The binder, a nanobody, covers a patch of strands and adjoining loops on a bacterial DUF4314 domain-containing protein, where hydrophobic side chains lie among polar, acidic and basic ones.

Target sequence: MSRGQVEYLKRQYPPGTRVQLDSMGDDPRPIPAGTKGTVIAVDDIGQLHVNFDNGRSLGICPEVDSFHKISEQTESQELKMSM

Starting nanobody: QVQLVESGGGLVQAGGSLRLSCAASGFTSNDRPMAWFRRAPGKEREFVAAIDATGSFAYYTDSVKGRFTISRDHAKNTVSLQMNSLRPEDTAVYYCARSMKRAWDSYEEAYDYWGQGTRVTVSA

Co-folded model of the target and the binder:
Amino acid sequence: MSRGQVEYLKRQYPPGTRVQLDSMGDDPRPIPAGTKGTVIAVDDIGQLHVNFDNGRSLGICPEVDSFHKISEQTESQELKMSM
Amino acid sequence: QVQLVESGGGLVQAGGSLRLSCAASGFTSNDRPMAWFRRAPGKEREFVAAIDATGSFAYYTDSVKGRFTISRDHAKNTVSLQMNSLRPEDTAVYYCARSMKRAWDSYEEAYDYWGQGTRVTVSA
Repeated sequence: MSRGQVEYLKRQYPPGTRVQLDSMGDDPRPIPAGTKGTVIAVDDIGQLHVNFDNGRSLGICPEVDSFHKISEQTESQELKMSM
Repeated sequence: QVQLVESGGGLVQAGGSLRLSCAASGFTSNDRPMAWFRRAPGKEREFVAAIDATGSFAYYTDSVKGRFTISRDHAKNTVSLQMNSLRPEDTAVYYCARSMKRAWDSYEEAYDYWGQGTRVTVSA
């Protein structure tokens, strides 16, 4: 991953960014799809370090893992529906 | 053939310090995440700290943040855990672990190779 790509990831995923996991690559015990987490940091090799709400924390790799940012409106709407 | 060997454990009074070391041998590369886990008497093994493949990012369980520092030396293929301000609740066998995956993880199931452990006892 290039330095420019890493800088882009750092701008898009500052600490505190909420994300939702869509899939993990070849992981023997993947976090379930749909699990939400909070970005701790993006490192200099482009890994996102995430605290997931299920209690697991790990680095995820944008090149092989699928995830997306959660908007405040989308997360608020989901909370209303679950209550 | 491939091996992780922990050292540096021992008996220390509360408030003291210890430095654990983990020597890796027989591996074809030094570019994998490494972690320390610990098991206290009567408890399940728990995550302590992890360091990413590059050595530039480290993550700690909350109870050790600010007291423990994980670091690595790629040339010597070692990982260290500097443990300061030790408390009796830090008493455990400490295990070094290495993953075949490129990303660190707080779950022990993500780690494929384990040392035999080094015992740390912190007296009140």

Structures and outcomes alike are computed: a prediction of the interface, not an experiment, decides how each design fares. Residues are numbered sequentially along each chain, not by an antibody scheme. Each design is made from, and compared with, the best one so far, called the parent sequence.

The first design makes the mutations S106->N and Y107->D in the binder's CDR3 loop. S106 hydrogen-bonds to the backbone of target S57, and Y107 rests against target R56. The pair outperforms the starting sequence in silico and is carried forward. N106 keeps the bonds to S57, adds one to the backbone of target G55 and lies against R56, while D107 forms salt bridges with target R29 and R56. Added hydrogen bonding and complementary charge probably help, though this design cannot separate them.

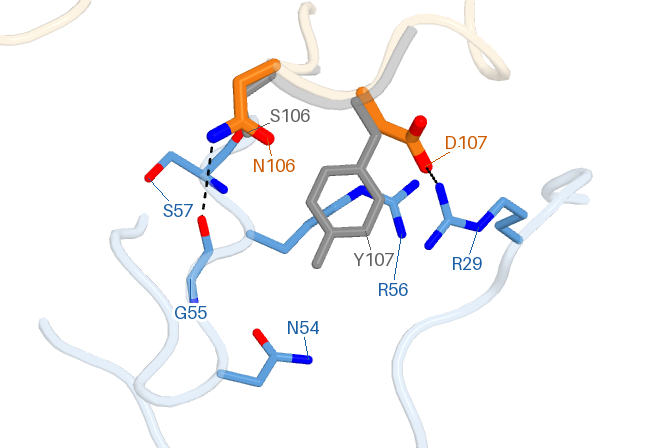
S106->N and Y107->D, with old side chains in gray, new ones in orange, and target R29, G55, R56 and S57 in blue. Here and below, any dashes link polar atoms that lie close in one sampled model; the text follows the consensus of the predictions, so the two can differ.

W104->M changes a CDR3 tryptophan that hydrogen-bonds to target H49, lies across target S57, L58 and G59, and pairs with the backbone of G59. In silico, the design underperforms the parent sequence by a wide margin. No reliable bound pose emerges, perhaps because methionine has neither the broad ring nor its hydrogen-bond donor.

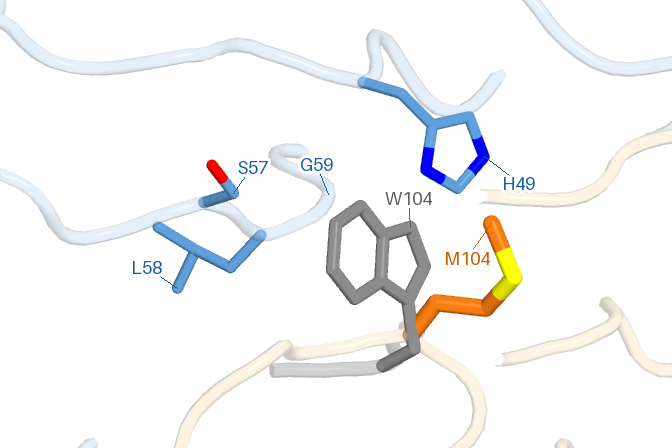
W104->M beside target H49, S57, L58 and G59.

Y59->Q in CDR2 comes with D105->Q in CDR3. Y59 touches target I40 and hydrogen-bonds to target N51 and S57. D105 forms a salt bridge with target R56 and touches target L58, but sits near the like charge of target D27. This design underperforms severely and cannot be placed on the target with confidence. Losing the ring, the charge or both could be responsible.

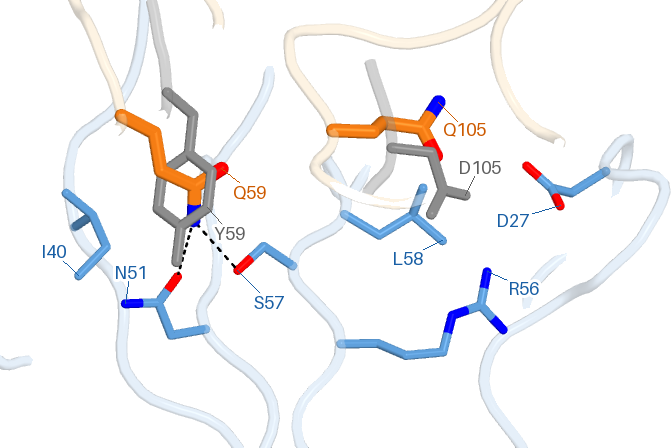
D105->Q and Y59->Q with target D27, I40, N51, R56, S57 and L58.

Another design pairs Y59->Q with D107->N, changing the same tyrosine along with the aspartate that bridges target R29 and R56. It falls far below the parent sequence in silico, and its pose is uncertain. Asparagine keeps the shape of aspartate without the charge, so salt bridges are no longer possible there, but that cost cannot be separated from the tyrosine's loss.

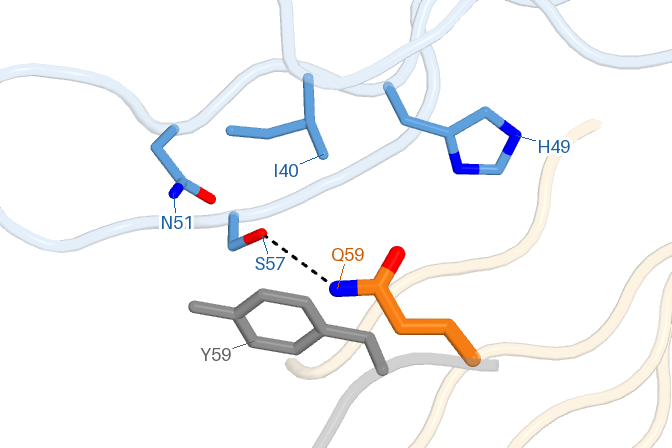
Y59->Q near target I40, H49, N51 and S57.

D107->R, made alone, reverses the charge that faces target R29 and R56. The result underperforms heavily. There is no dependable structure to inspect, but repulsion from the target's arginines is a likely cause, and the added bulk may contribute.

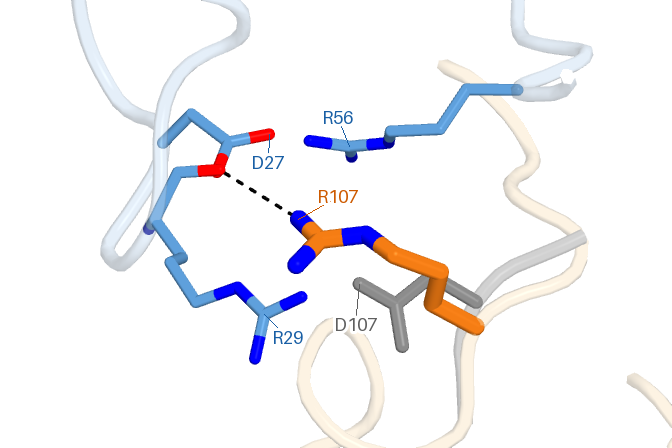
D107->R with target D27, R29 and R56.

D105->L puts a hydrophobic side chain in place of the aspartate that pairs with target R56, next to target L58 and D27. This design also underperforms greatly in silico, with no settled pose. The salt bridge seems to be worth more than any relief from repulsion by D27.

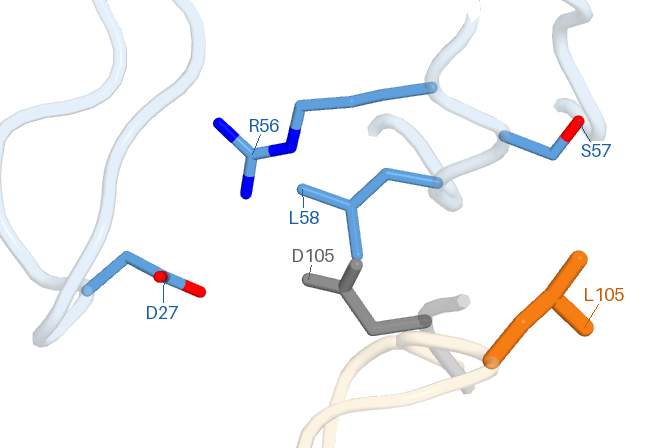
D105->L among target D27, R56, S57 and L58.

M100->R alters a CDR3 residue that has no consistent contact with the target. The design outperforms the parent sequence in silico and takes its place. R100 makes no consistent contact either, so the contacts do not explain the gain.

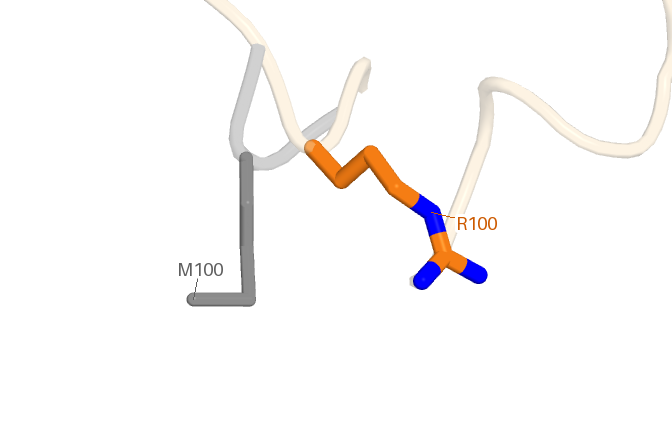
M100->R, with no target residue near enough to be drawn.

On this new parent sequence, Y59->Q is combined with W104->I. Y59 lies against target I40, N51 and S57, and W104 against target H49, S57 and L58. The combination underperforms. Q59 only grazes target S57 and L58. I104 still touches H49 and keeps the backbone bond to target G59, but the hydrogen bond to H49 is gone, as is a backbone hydrogen bond from binder R102 to target Q47. The smaller side chains appear to cover the strands less fully than the aromatic rings do.

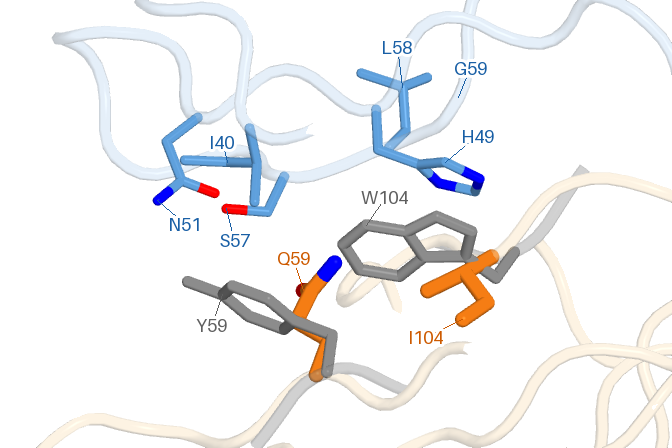
W104->I and Y59->Q against target I40, H49, N51, S57, L58 and G59.

F57->R in CDR2 is tried with E109->W in CDR3. The phenylalanine sits on target I40 and H49, and the glutamate leans on target R29. In silico the design underperforms by a long way, and no trustworthy complex is predicted. Arginine may suit the partly hydrophobic site poorly, or tryptophan may be a poor neighbor for R29.

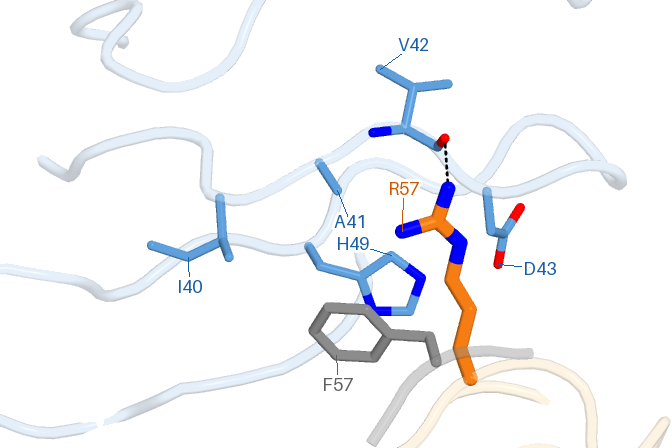
F57->R near target I40, A41, V42, D43 and H49.

F57->L and Y59->F change both CDR2 residues that touch target I40, the first also meeting target H49 and the second bonding to target N51 and S57. The parent sequence far outperforms this design, whose placement is unresolved. Both mutations are chemically conservative, which suggests that hydrophobicity is not enough: the ring at 57, the hydroxyl at 59 or both may matter.

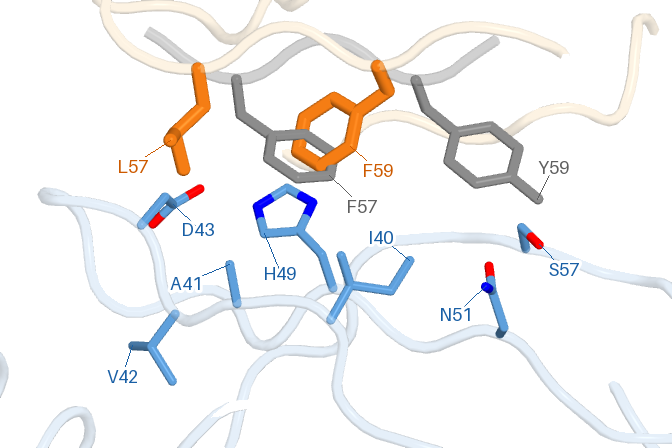
Y59->F and F57->L with target I40, H49, N51, S57 and their neighbors.

K101->G removes a CDR3 side chain that forms a salt bridge with target D27 while lying near the positive charge of target R56. It underperforms sharply in silico and yields no convincing pose. The missing salt bridge is a plausible reason, and glycine may also make the loop too flexible.

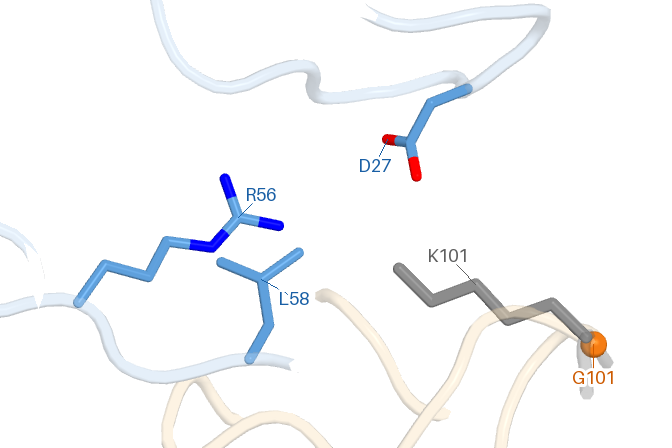
K101->G beside target D27, R56 and L58.

F57->D and N106->E introduce acids where the binder touches target I40 and H49 and where it bonds to the backbone of target G55 and S57. The design substantially underperforms, leaving no reliable contacts to read. A charge beside I40 could be costly, and glutamate's side chain cannot donate a hydrogen bond as asparagine's does. Either could account for the large drop.

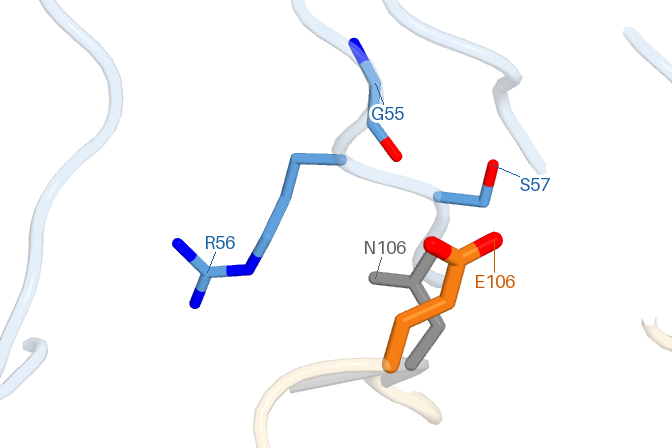
N106->E, laid onto the parent sequence's pose, with target G55, R56 and S57.

N106->Q and D107->E each lengthen a side chain by one carbon, at the positions that engage the backbone of target G55 and S57 and the charges of target R29 and R56. Together they underperform badly in silico, and the pose is in doubt. Since the amide and the acid are both retained, reach and geometry probably matter at one or both sites.

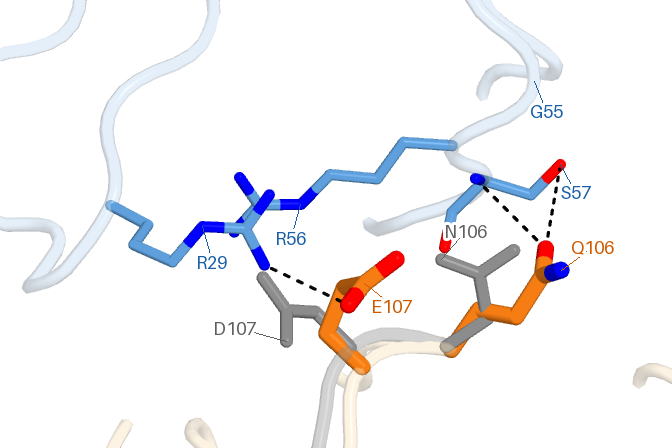
N106->Q and D107->E facing target R29, G55, R56 and S57.

F57->Q, on its own, swaps the ring resting on target I40 and H49 for a neutral, polar side chain. The design underperforms by a large margin, with no well-defined complex. This isolates position 57 and suggests that its nonpolar ring is important, in keeping with the paired designs that put arginine, leucine or aspartate there.

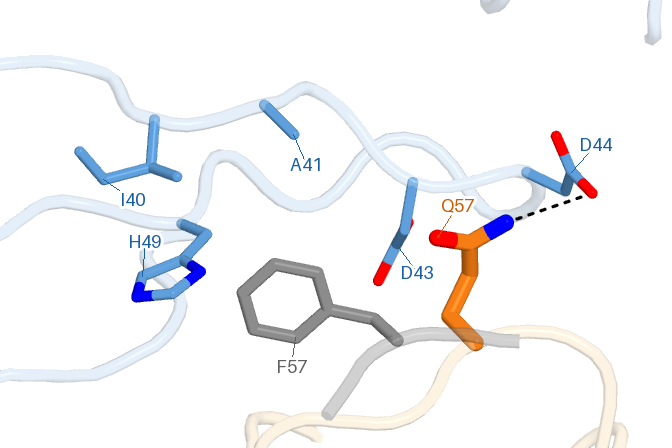
F57->Q near target I40, A41, D43, D44 and H49.

D107->Y restores the starting tyrosine in place of the aspartate paired with target R29 and R56. It underperforms the parent sequence in silico. Y107 lies against both arginines but cannot form salt bridges, and a new one between binder E109 and target R29 does not make up the difference. The site appears to prefer aspartate, while tolerating a neutral ring better than a positive charge.

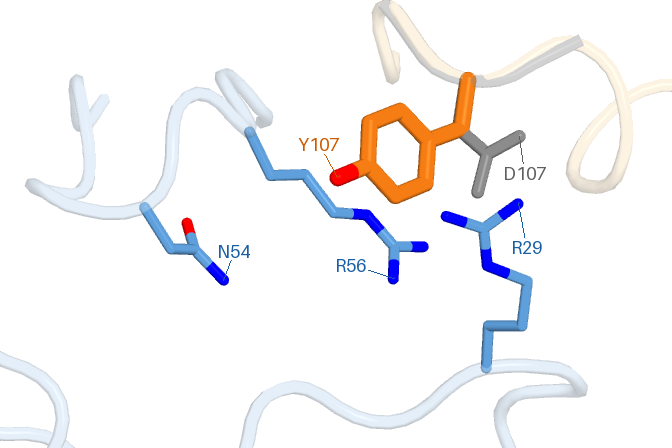
D107->Y with target R29, N54 and R56.

N106->S brings back the starting serine where asparagine bonds to the backbone of target G55 and S57. The parent sequence outperforms it by a wide margin. S106 keeps the bonds to S57 but loses the bond to G55 and the contact with target R56, and binder Y59 no longer rests against target N51. Asparagine's ability to reach G55 is a likely part of its advantage.

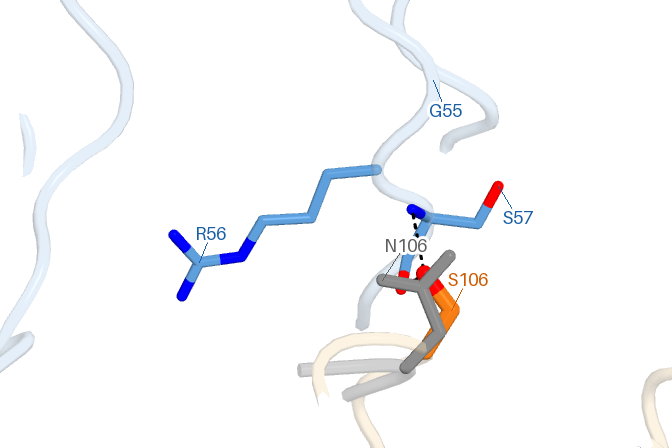
N106->S alongside target G55, R56 and S57.

A103->L enlarges a CDR3 alanine that touches only target G59. This design outperforms the parent sequence in silico, and the mutation is kept. L103 contacts target Q47 and I60 as well as G59. The wider packing probably outweighs the loss of the backbone hydrogen bond from binder R102 to target Q47.

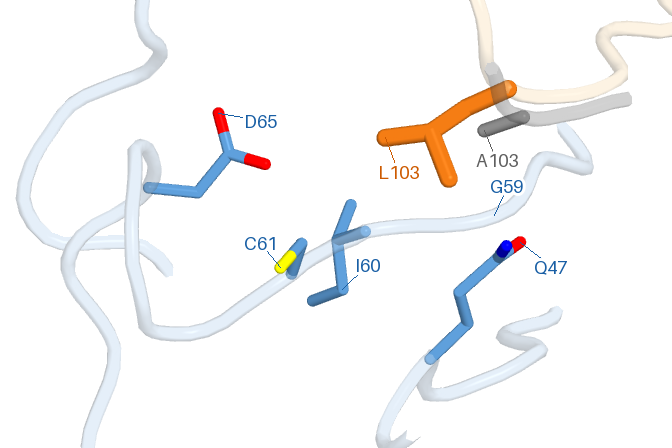
A103->L with target Q47, G59, I60, C61 and D65.

The best design overall carries M100->R, A103->L, S106->N and Y107->D. It far outperforms the starting nanobody in silico, and its interface is predicted with confidence.

Its sequence: QVQLVESGGGLVQAGGSLRLSCAASGFTSNDRPMAWFRRAPGKEREFVAAIDATGSFAYYTDSVKGRFTISRDHAKNTVSLQMNSLRPEDTAVYYCARSRKRLWDNDEEAYDYWGQGTRVTVSA

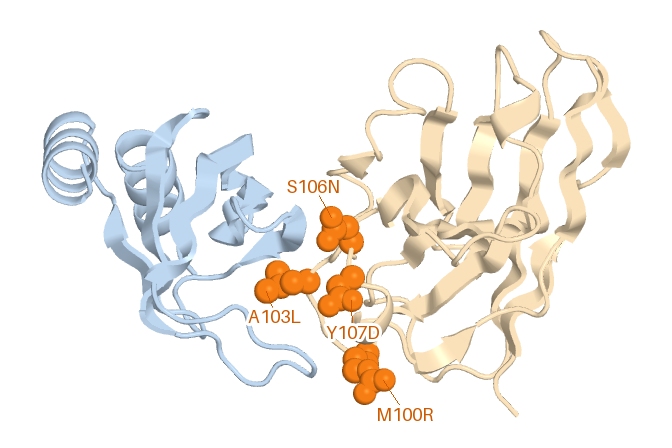
The whole complex, with the target in pale blue, the binder in pale orange and the side chains that differ from the start as orange spheres.

The predictions favor a binder whose CDR3 runs along the target strand from G55 to I60, with backbone hydrogen bonds from binder positions 104 and 106. Along that stretch they prefer leucine to alanine at 103, tryptophan at 104 to cover the strand and bond to target H49, and asparagine at 106 to reach the target's backbone. Around it they favor matched charges: binder K101 against target D27, binder D105 against target R56, and binder D107 against target R29 and R56. Arginine is preferred to methionine at binder position 100, for no reason visible in the contacts.

In CDR2, the predictions favor aromatic side chains, with F57 on target I40 and H49, and Y59 bonding to target N51 and S57, although Y59 is only ever changed alongside another residue. They disfavor replacing the rings at binder positions 57 and 104, removing the charges at 101 and 105, placing a positive charge at 107, shortening 106 to serine, and lengthening 106 and 107 together.